The target is a THAP4-like heme-binding beta-barrel domain-containing protein from an unclassified Oleiphilus.

Target sequence: MNNFEHLGPLALLVGTWIGDKGSDTSPEPDGTEKNTYRETVTYTPIGDVDNAEEQELVGVYYHQIVHRIRDNKHLHDQCGYWMWDKENDLVIHTLAIPRGVSVVLEGKVEKTENGWAFKLRGRDREGHIAQSVFMREKALTTSMSMNLELEENKLAYDLDMDLEIYGRSFDHLDHAELTKQSDT

Starting minibinder: SEDEERRLAAKFFVARLVHIMMEEGASLEEQRLVLLTLIEGTDDPFIKEALRRQLARVEEEMEAEAQ

Predicted structure:
Amino acid sequence: MNNFEHLGPLALLVGTWIGDKGSDTSPEPDGTEKNTYRETVTYTPIGDVDNAEEQELVGVYYHQIVHRIRDNKHLHDQCGYWMWDKENDLVIHTLAIPRGVSVVLEGKVEKTENGWAFKLRGRDREGHIAQSVFMREKALTTSMSMNLELEENKLAYDLDMDLEIYGRSFDHLDHAELTKQSDT
Amino acid sequence: SEDEERRLAAKFFVARLVHIMMEEGASLEEQRLVLLTLIEGTDDPFIKEALRRQLARVEEEMEAEAQ
């Protein structure tokens, strides 16, 4: 039993998670190399947040790193927060991506047999996505959607980022399955 | 919307299918065959569209390897 009960459905996130088989469907220049990726995600509790004395949030900071196992090429970096508004039964997931995109995702959490399921959504036309001038002009992110299933030692997610690049619609789809690392 | 959620679910289905095929070590040709079979066998237009988009990606990779 740990001391994270105040985090509610986010409590099981706390710690470090590793996955070696994450799926990445983004375009590759030639697709000729065999790639296995290592994803590391660390979630750390933060202090409570009070918005205008009307909304109380609890949550975690997270940092996600993805690299290619064969040569340790750094492929992805992302950080942000997972926050829970218990009164309104709302999860708020905020994140920043180094290429110049920031997103606010919101959604509901549901109790499952062995944990929790999250459905999070963000849309550019609703003001959820901020992006640099270059990204808005050349590689516009129009939506981001995430389903995440969380158990004590299992974390799995599906992610869709819809983009408009090179005059075309492009879907960046990802699926990953992670296991919590022992801190021993 | 309901259509948006159905389209998203179809995309996630395909993403999980790709994950499984990669774990099993499926070649690009094996992936192509699976996708073609599933496209022919499904009547759901959202799943069919998501499968066709993935098939196009696999075929592009196959062309790149042939060069």

All structures and changes in binding described here are computational predictions, not laboratory measurements.

The first mutant, F12K+A15V, is predicted to destabilize the complex greatly. In the starting binder, Phe12 on helix 1 lies against target strand residues Ser145, Asn147, Asp158, Leu159 and Asp160, while Ala15 only grazes the target. Neither new side chain keeps a steady contact, and the binder docks differently. Losing the ring is a plausible cause, but Val15 may share the blame.

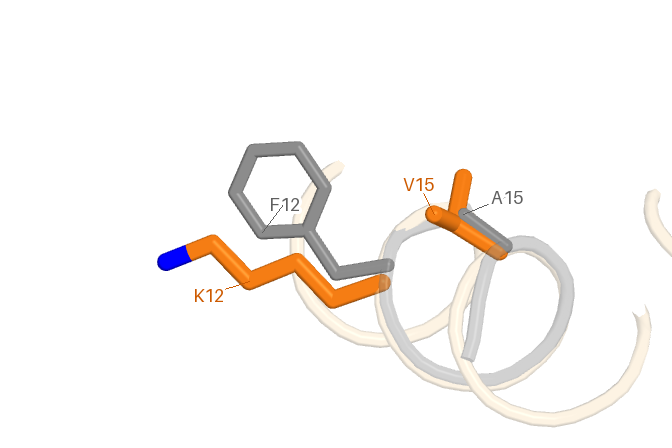
F12K+A15V, with the old binder laid onto the new pose, old side chains gray and new ones orange; target residues, blue elsewhere, are too distant to appear. Dashes in these pictures mark polar contacts in a single prediction; a bond that most other predictions lack is treated as absent in the text.

F12I sharply decreases predicted affinity. With isoleucine replacing the ring that covered the target's strands, no reliable binding arrangement emerges. Hydrophobicity alone seems insufficient: a short, branched side chain probably cannot stand in for a broad, flat one.

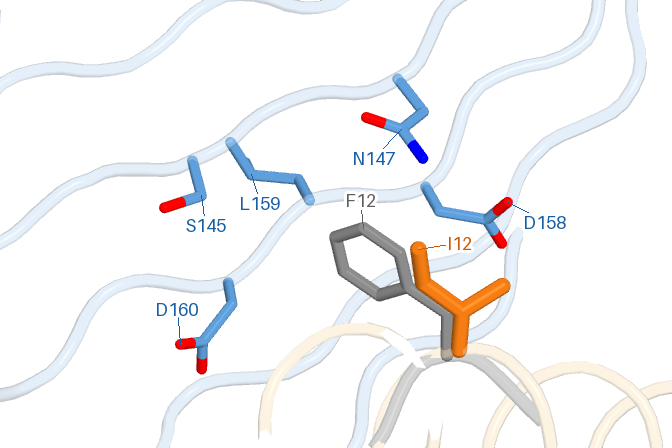
F12I laid onto the earlier pose, beside target Ser145, Asn147 and Asp158 to Asp160.

H19Y is predicted to improve binding greatly, and this mutant becomes the current lead. On binder helix 1, His19 rested against target Lys21 and His175 and hydrogen-bonded to the Lys21 backbone. Tyrosine gives up that bond, keeps both packing partners and also reaches target Glu177. The longer aromatic side chain appears to cover this surface better.

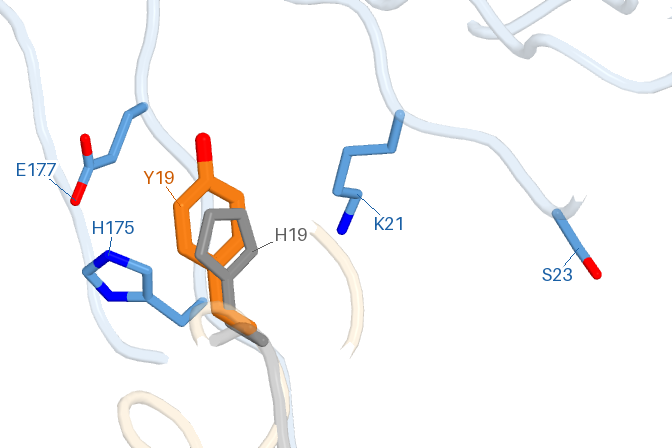
H19Y with target Lys21, Ser23, His175 and Glu177.

With R53K, predicted binding is essentially unchanged, so the current lead keeps arginine. Either side chain reaches from binder helix 3 to form a salt bridge with target Asp171. Binder Arg57 gains a hydrogen bond to the Asp171 backbone, without evident benefit.

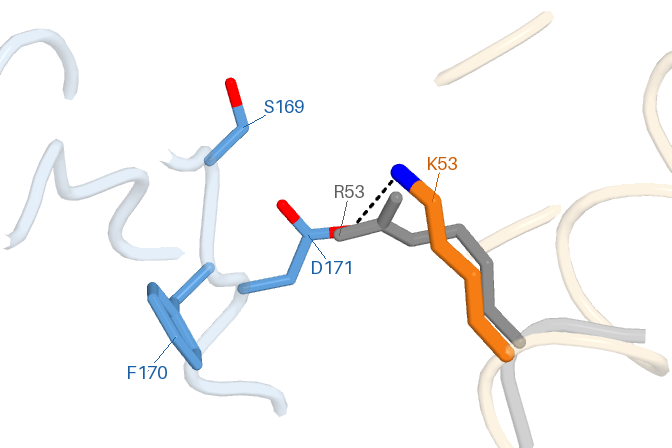
R53K with target Ser169, Phe170 and Asp171.

E23N+E61D+A64K is computed to be favorable, and all three substitutions are carried forward. Binder Glu23 only brushed target Asp20, whereas Asn23 hydrogen-bonds to the backbone of target Gly22. Neighboring binder Met22 gains packing against target Tyr37. Binder positions 61 and 64, on helix 3, make no steady contact before or after. The neutral amide is thus the most visible explanation, though its effect is not isolated.

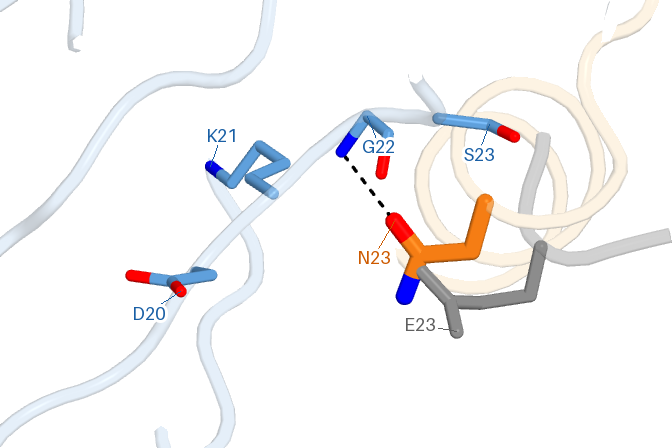
E23N with target Asp20, Lys21, Gly22 and Ser23.

F12R+Y19E+N23E is predicted to impair binding severely. No dependable pose remains once charged residues replace both of helix 1's interface rings and its backbone-binding asparagine. Lost aromatic packing is a likely reason, but the three effects cannot be separated.

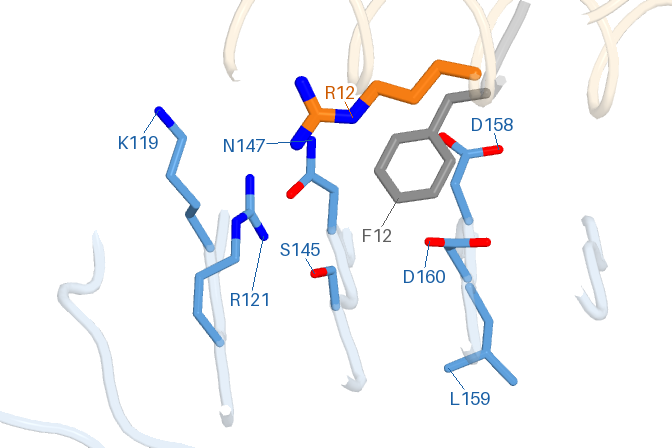
F12R laid onto the earlier pose, near target Lys119, Arg121, Ser145, Asn147 and Asp158 to Asp160.

For F12M+M22Y+R53I, predicted affinity decreases. Binder Met12 retains only target Asn147 and Asp158 from the phenylalanine's patch. Binder residue 22 trades target Gly22 and Tyr37 for Lys34, and Ile53 cannot form the salt bridge to target Asp171. The pose shifts, and binder Tyr19 leaves target His175 and Glu177. New packing elsewhere apparently fails to compensate.

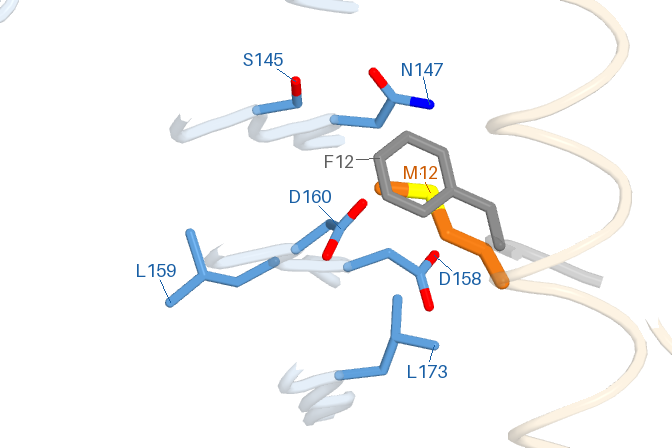
F12M with target Ser145, Asn147, Asp158 to Asp160 and Leu173.

E24L leaves predicted binding about the same and is not adopted. Neither glutamate nor leucine at this helix 1 position steadily touches the target, which probably explains why such different chemistry is tolerated.

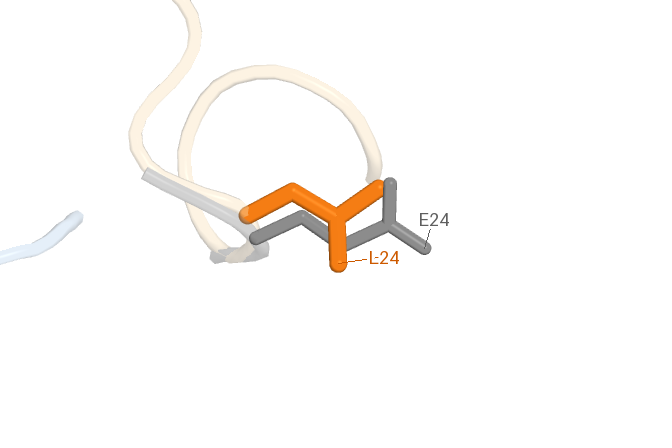
E24L, with no target residue near enough to be drawn.

Q54Y+R57Y is predicted to stabilize the complex and becomes the current lead. On binder helix 3, Gln54 had no steady partner, but Tyr54 hydrogen-bonds to target Thr25 and lies against Thr25 and Lys34. Binder Tyr57 exchanges the arginine's salt bridge with target Asp171 for a hydrogen bond to that residue's backbone, and it packs against target Thr32 and Phe170. Tyrosine's combination of ring and hydroxyl seems well suited to these partly polar strands, though neither substitution is tested alone. The pose also shifts: binder Phe12 gains target Met146 and binder Val14 meets target Leu173, while binder Met22 leaves target Gly22 and Tyr37.

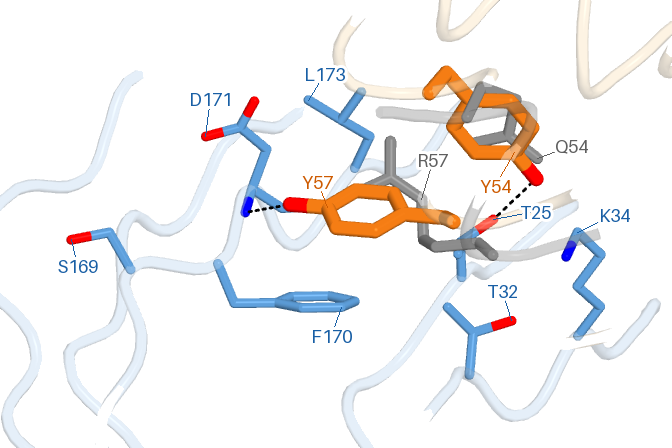
Q54Y+R57Y with target Thr25, Thr32, Lys34, Phe170 and Asp171.

E4D+K11L is computed to be highly unfavorable. In the current lead, Glu4 pairs with target Arg125, and Lys11 forms salt bridges with target Asp160, Asp162 and Asp171. The mutant finds no convincing pose. Leucine offers that acidic cluster no countercharge, which is the likelier problem, although shortening binder residue 4 may contribute.

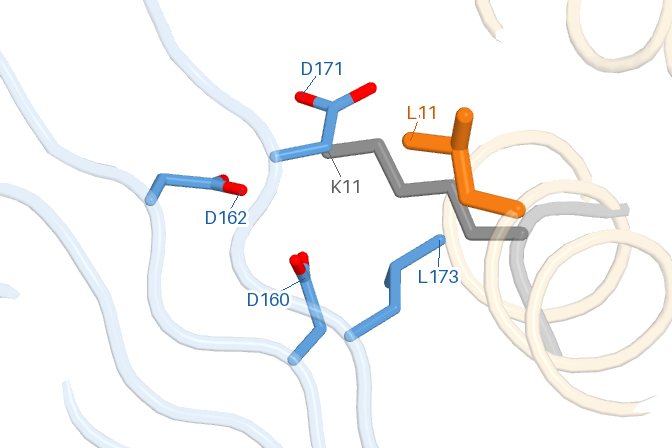
K11L laid onto the earlier pose, with target Asp160, Asp162, Asp171 and Leu173.

With F12Y+V58A+K64L, predicted binding is reduced. Binder Tyr12 hydrogen-bonds to the backbones of target Ser145 and Met146 but no longer packs against Met146, Leu159 or Asp160. Binder Lys64, which in the current lead reaches target loop residues Glu28 and Asp30, loses those salt bridges on becoming leucine. Binder residue 58 gives up only a glancing touch with target Lys34. The new hydrogen bonds seem not to repay the lost packing and charge pairing.

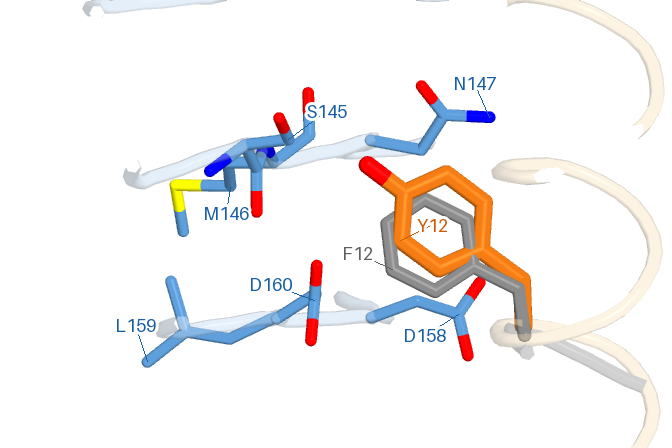
F12Y with target Ser145 to Asn147 and Asp158 to Asp160.

N23K+D61E+K64A is predicted to destabilize the complex. In the current lead, Asp61 nestles against target Gly31 and Thr32, hydrogen-bonds to Thr32 and forms a salt bridge with target Lys34. In the mutant's shifted pose, neither Glu61 nor Ala64 holds on to the target. Binder Lys23 also lacks the asparagine's hydrogen bond, which now runs to the backbone of target Lys21 in the lead. Positions 61 and 64 illustrate how residues introduced without any contact can join the interface after a later change of pose.

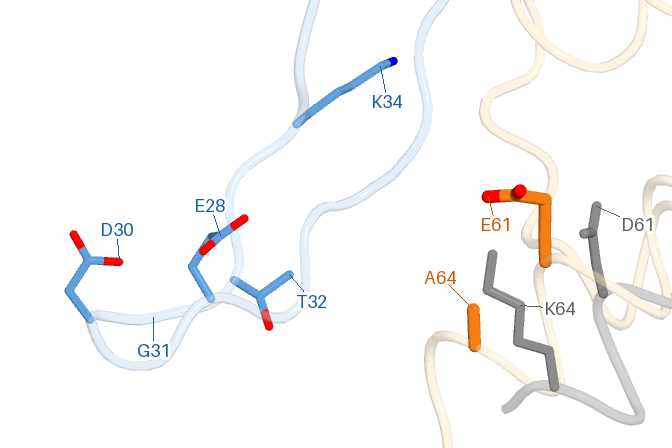
D61E+K64A with target Glu28, Asp30, Gly31, Thr32 and Lys34.

Y19H+Y57R+D61E brings a large decrease in predicted affinity. Binder His19 makes new hydrogen bonds but loses packing against target Ser23 and Glu177. Binder Arg57 keeps target Phe170 and the Asp171 backbone but loses Thr32. The longer binder Glu61 loses the salt bridge to target Lys34 and brings its negative charge near target Glu28. All three substitutions undo earlier ones, and the result for H19Y alone suggests that position 19 accounts for part of the loss.

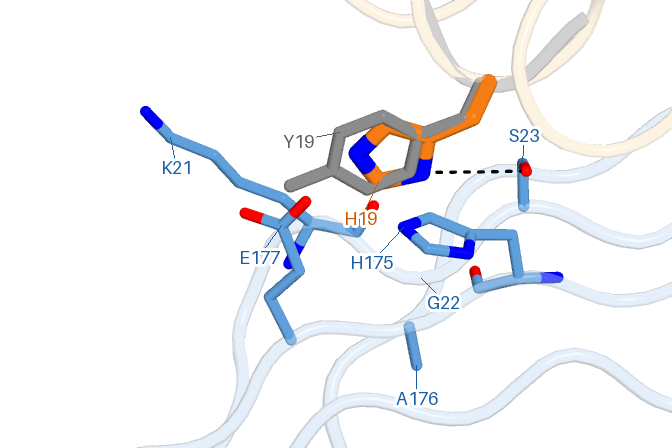
Y19H with target Lys21 to Ser23 and His175 to Glu177.

Q31F+D61P+K64R is computed to be unfavorable. Gln31, on binder helix 2, only skimmed target Lys34, and phenylalanine finds no steady partner. The pose shifts, and binder Pro61 and Arg64 both lack the contacts their predecessors made around the target's loop. Proline removes the carboxylate and may distort helix 3, which could explain why arginine forms no salt bridge despite keeping the positive charge.

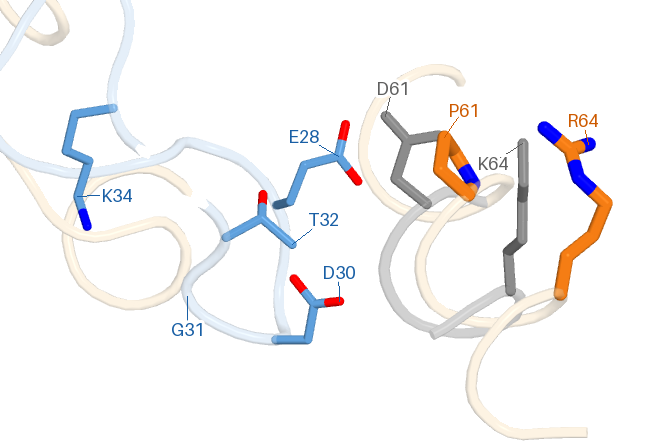
D61P+K64R with target Glu28, Asp30, Gly31, Thr32 and Lys34.

F12L+M22K is predicted to impair binding greatly. Binder Leu12 keeps much of the ring's patch but misses target Ser145 and Met146. Binder Met22 lay against target Lys34, Asn35 and Thr36, whereas lysine turns to target Ser23 and the Asp24 backbone. Binder Arg16, Tyr19 and Tyr54 also lose contacts, so the cost may be spread across the interface.

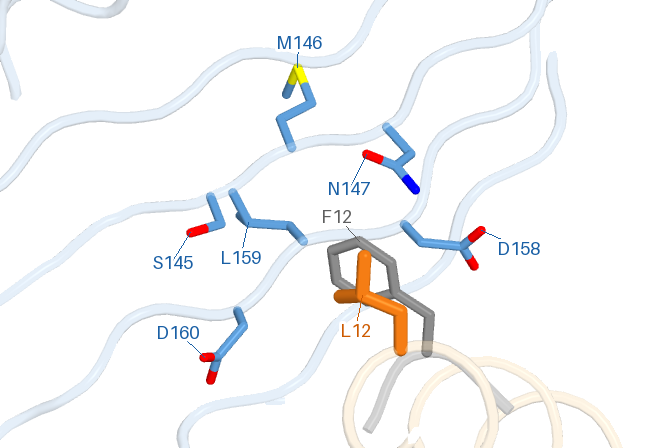
F12L with target Ser145 to Asn147 and Asp158 to Asp160.

E5D makes no appreciable difference to predicted affinity, and the current lead stands. The shorter acid on binder helix 1 preserves the salt bridge to target Arg121, suggesting that length matters little here. Binder Leu8 loses its packing against target Asp160 at no evident cost.

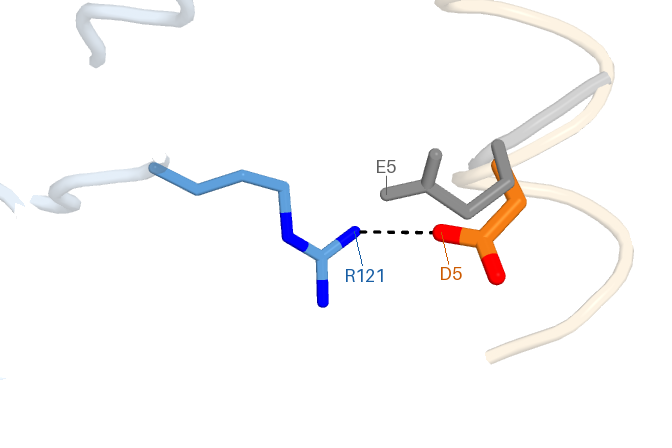
E5D with target Arg121.

The best design overall is the mutant that introduced Q54Y+R57Y. It carries H19Y+E23N+Q54Y+R57Y+E61D+A64K relative to the start, its predicted binding is greatly improved, and its interface is modelled with confidence.

Final sequence: SEDEERRLAAKFFVARLVYIMMNEGASLEEQRLVLLTLIEGTDDPFIKEALRRYLAYVEEDMEKEAQ

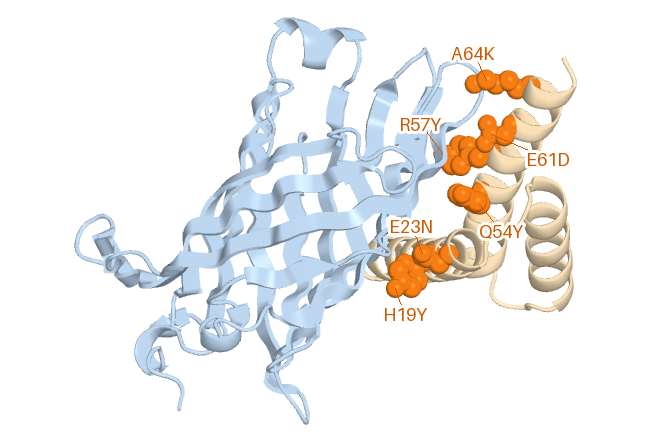
The final complex, with the target pale blue, the binder pale orange and side chains that differ from the start as orange spheres.

The predictions favor a binder that lays aromatic rings across the target's strands and surrounds them with complementary charges. On binder helix 1, they favor phenylalanine at position 12, over target Ser145 to Asn147 and Asp158 to Asp160, and tyrosine at 19, against target Lys21, His175 and Glu177. Single substitutions support both choices. The same helix presents Lys11 and Arg16 to target aspartates, acids at 4 and 5 to target arginines, and Asn23 to the target backbone, with Leu8, Val14 and Met22 adding nonpolar packing.

On binder helix 3, where the evidence comes mostly from combined substitutions, the predictions favor tyrosines at 54 and 57, a short acid at 61 for target Thr32 and Lys34, and lysine at 64 for the target's acidic loop. Position 53 appears to accept either arginine or lysine opposite target Asp171. The predictions argue against replacing binder Phe12, since every mutant that does so fares worse, and against returning to histidine at 19. More tentatively, they disfavor removing the positive charge at binder position 11 or 64, placing lysine at 22, or putting glutamate or proline at 61.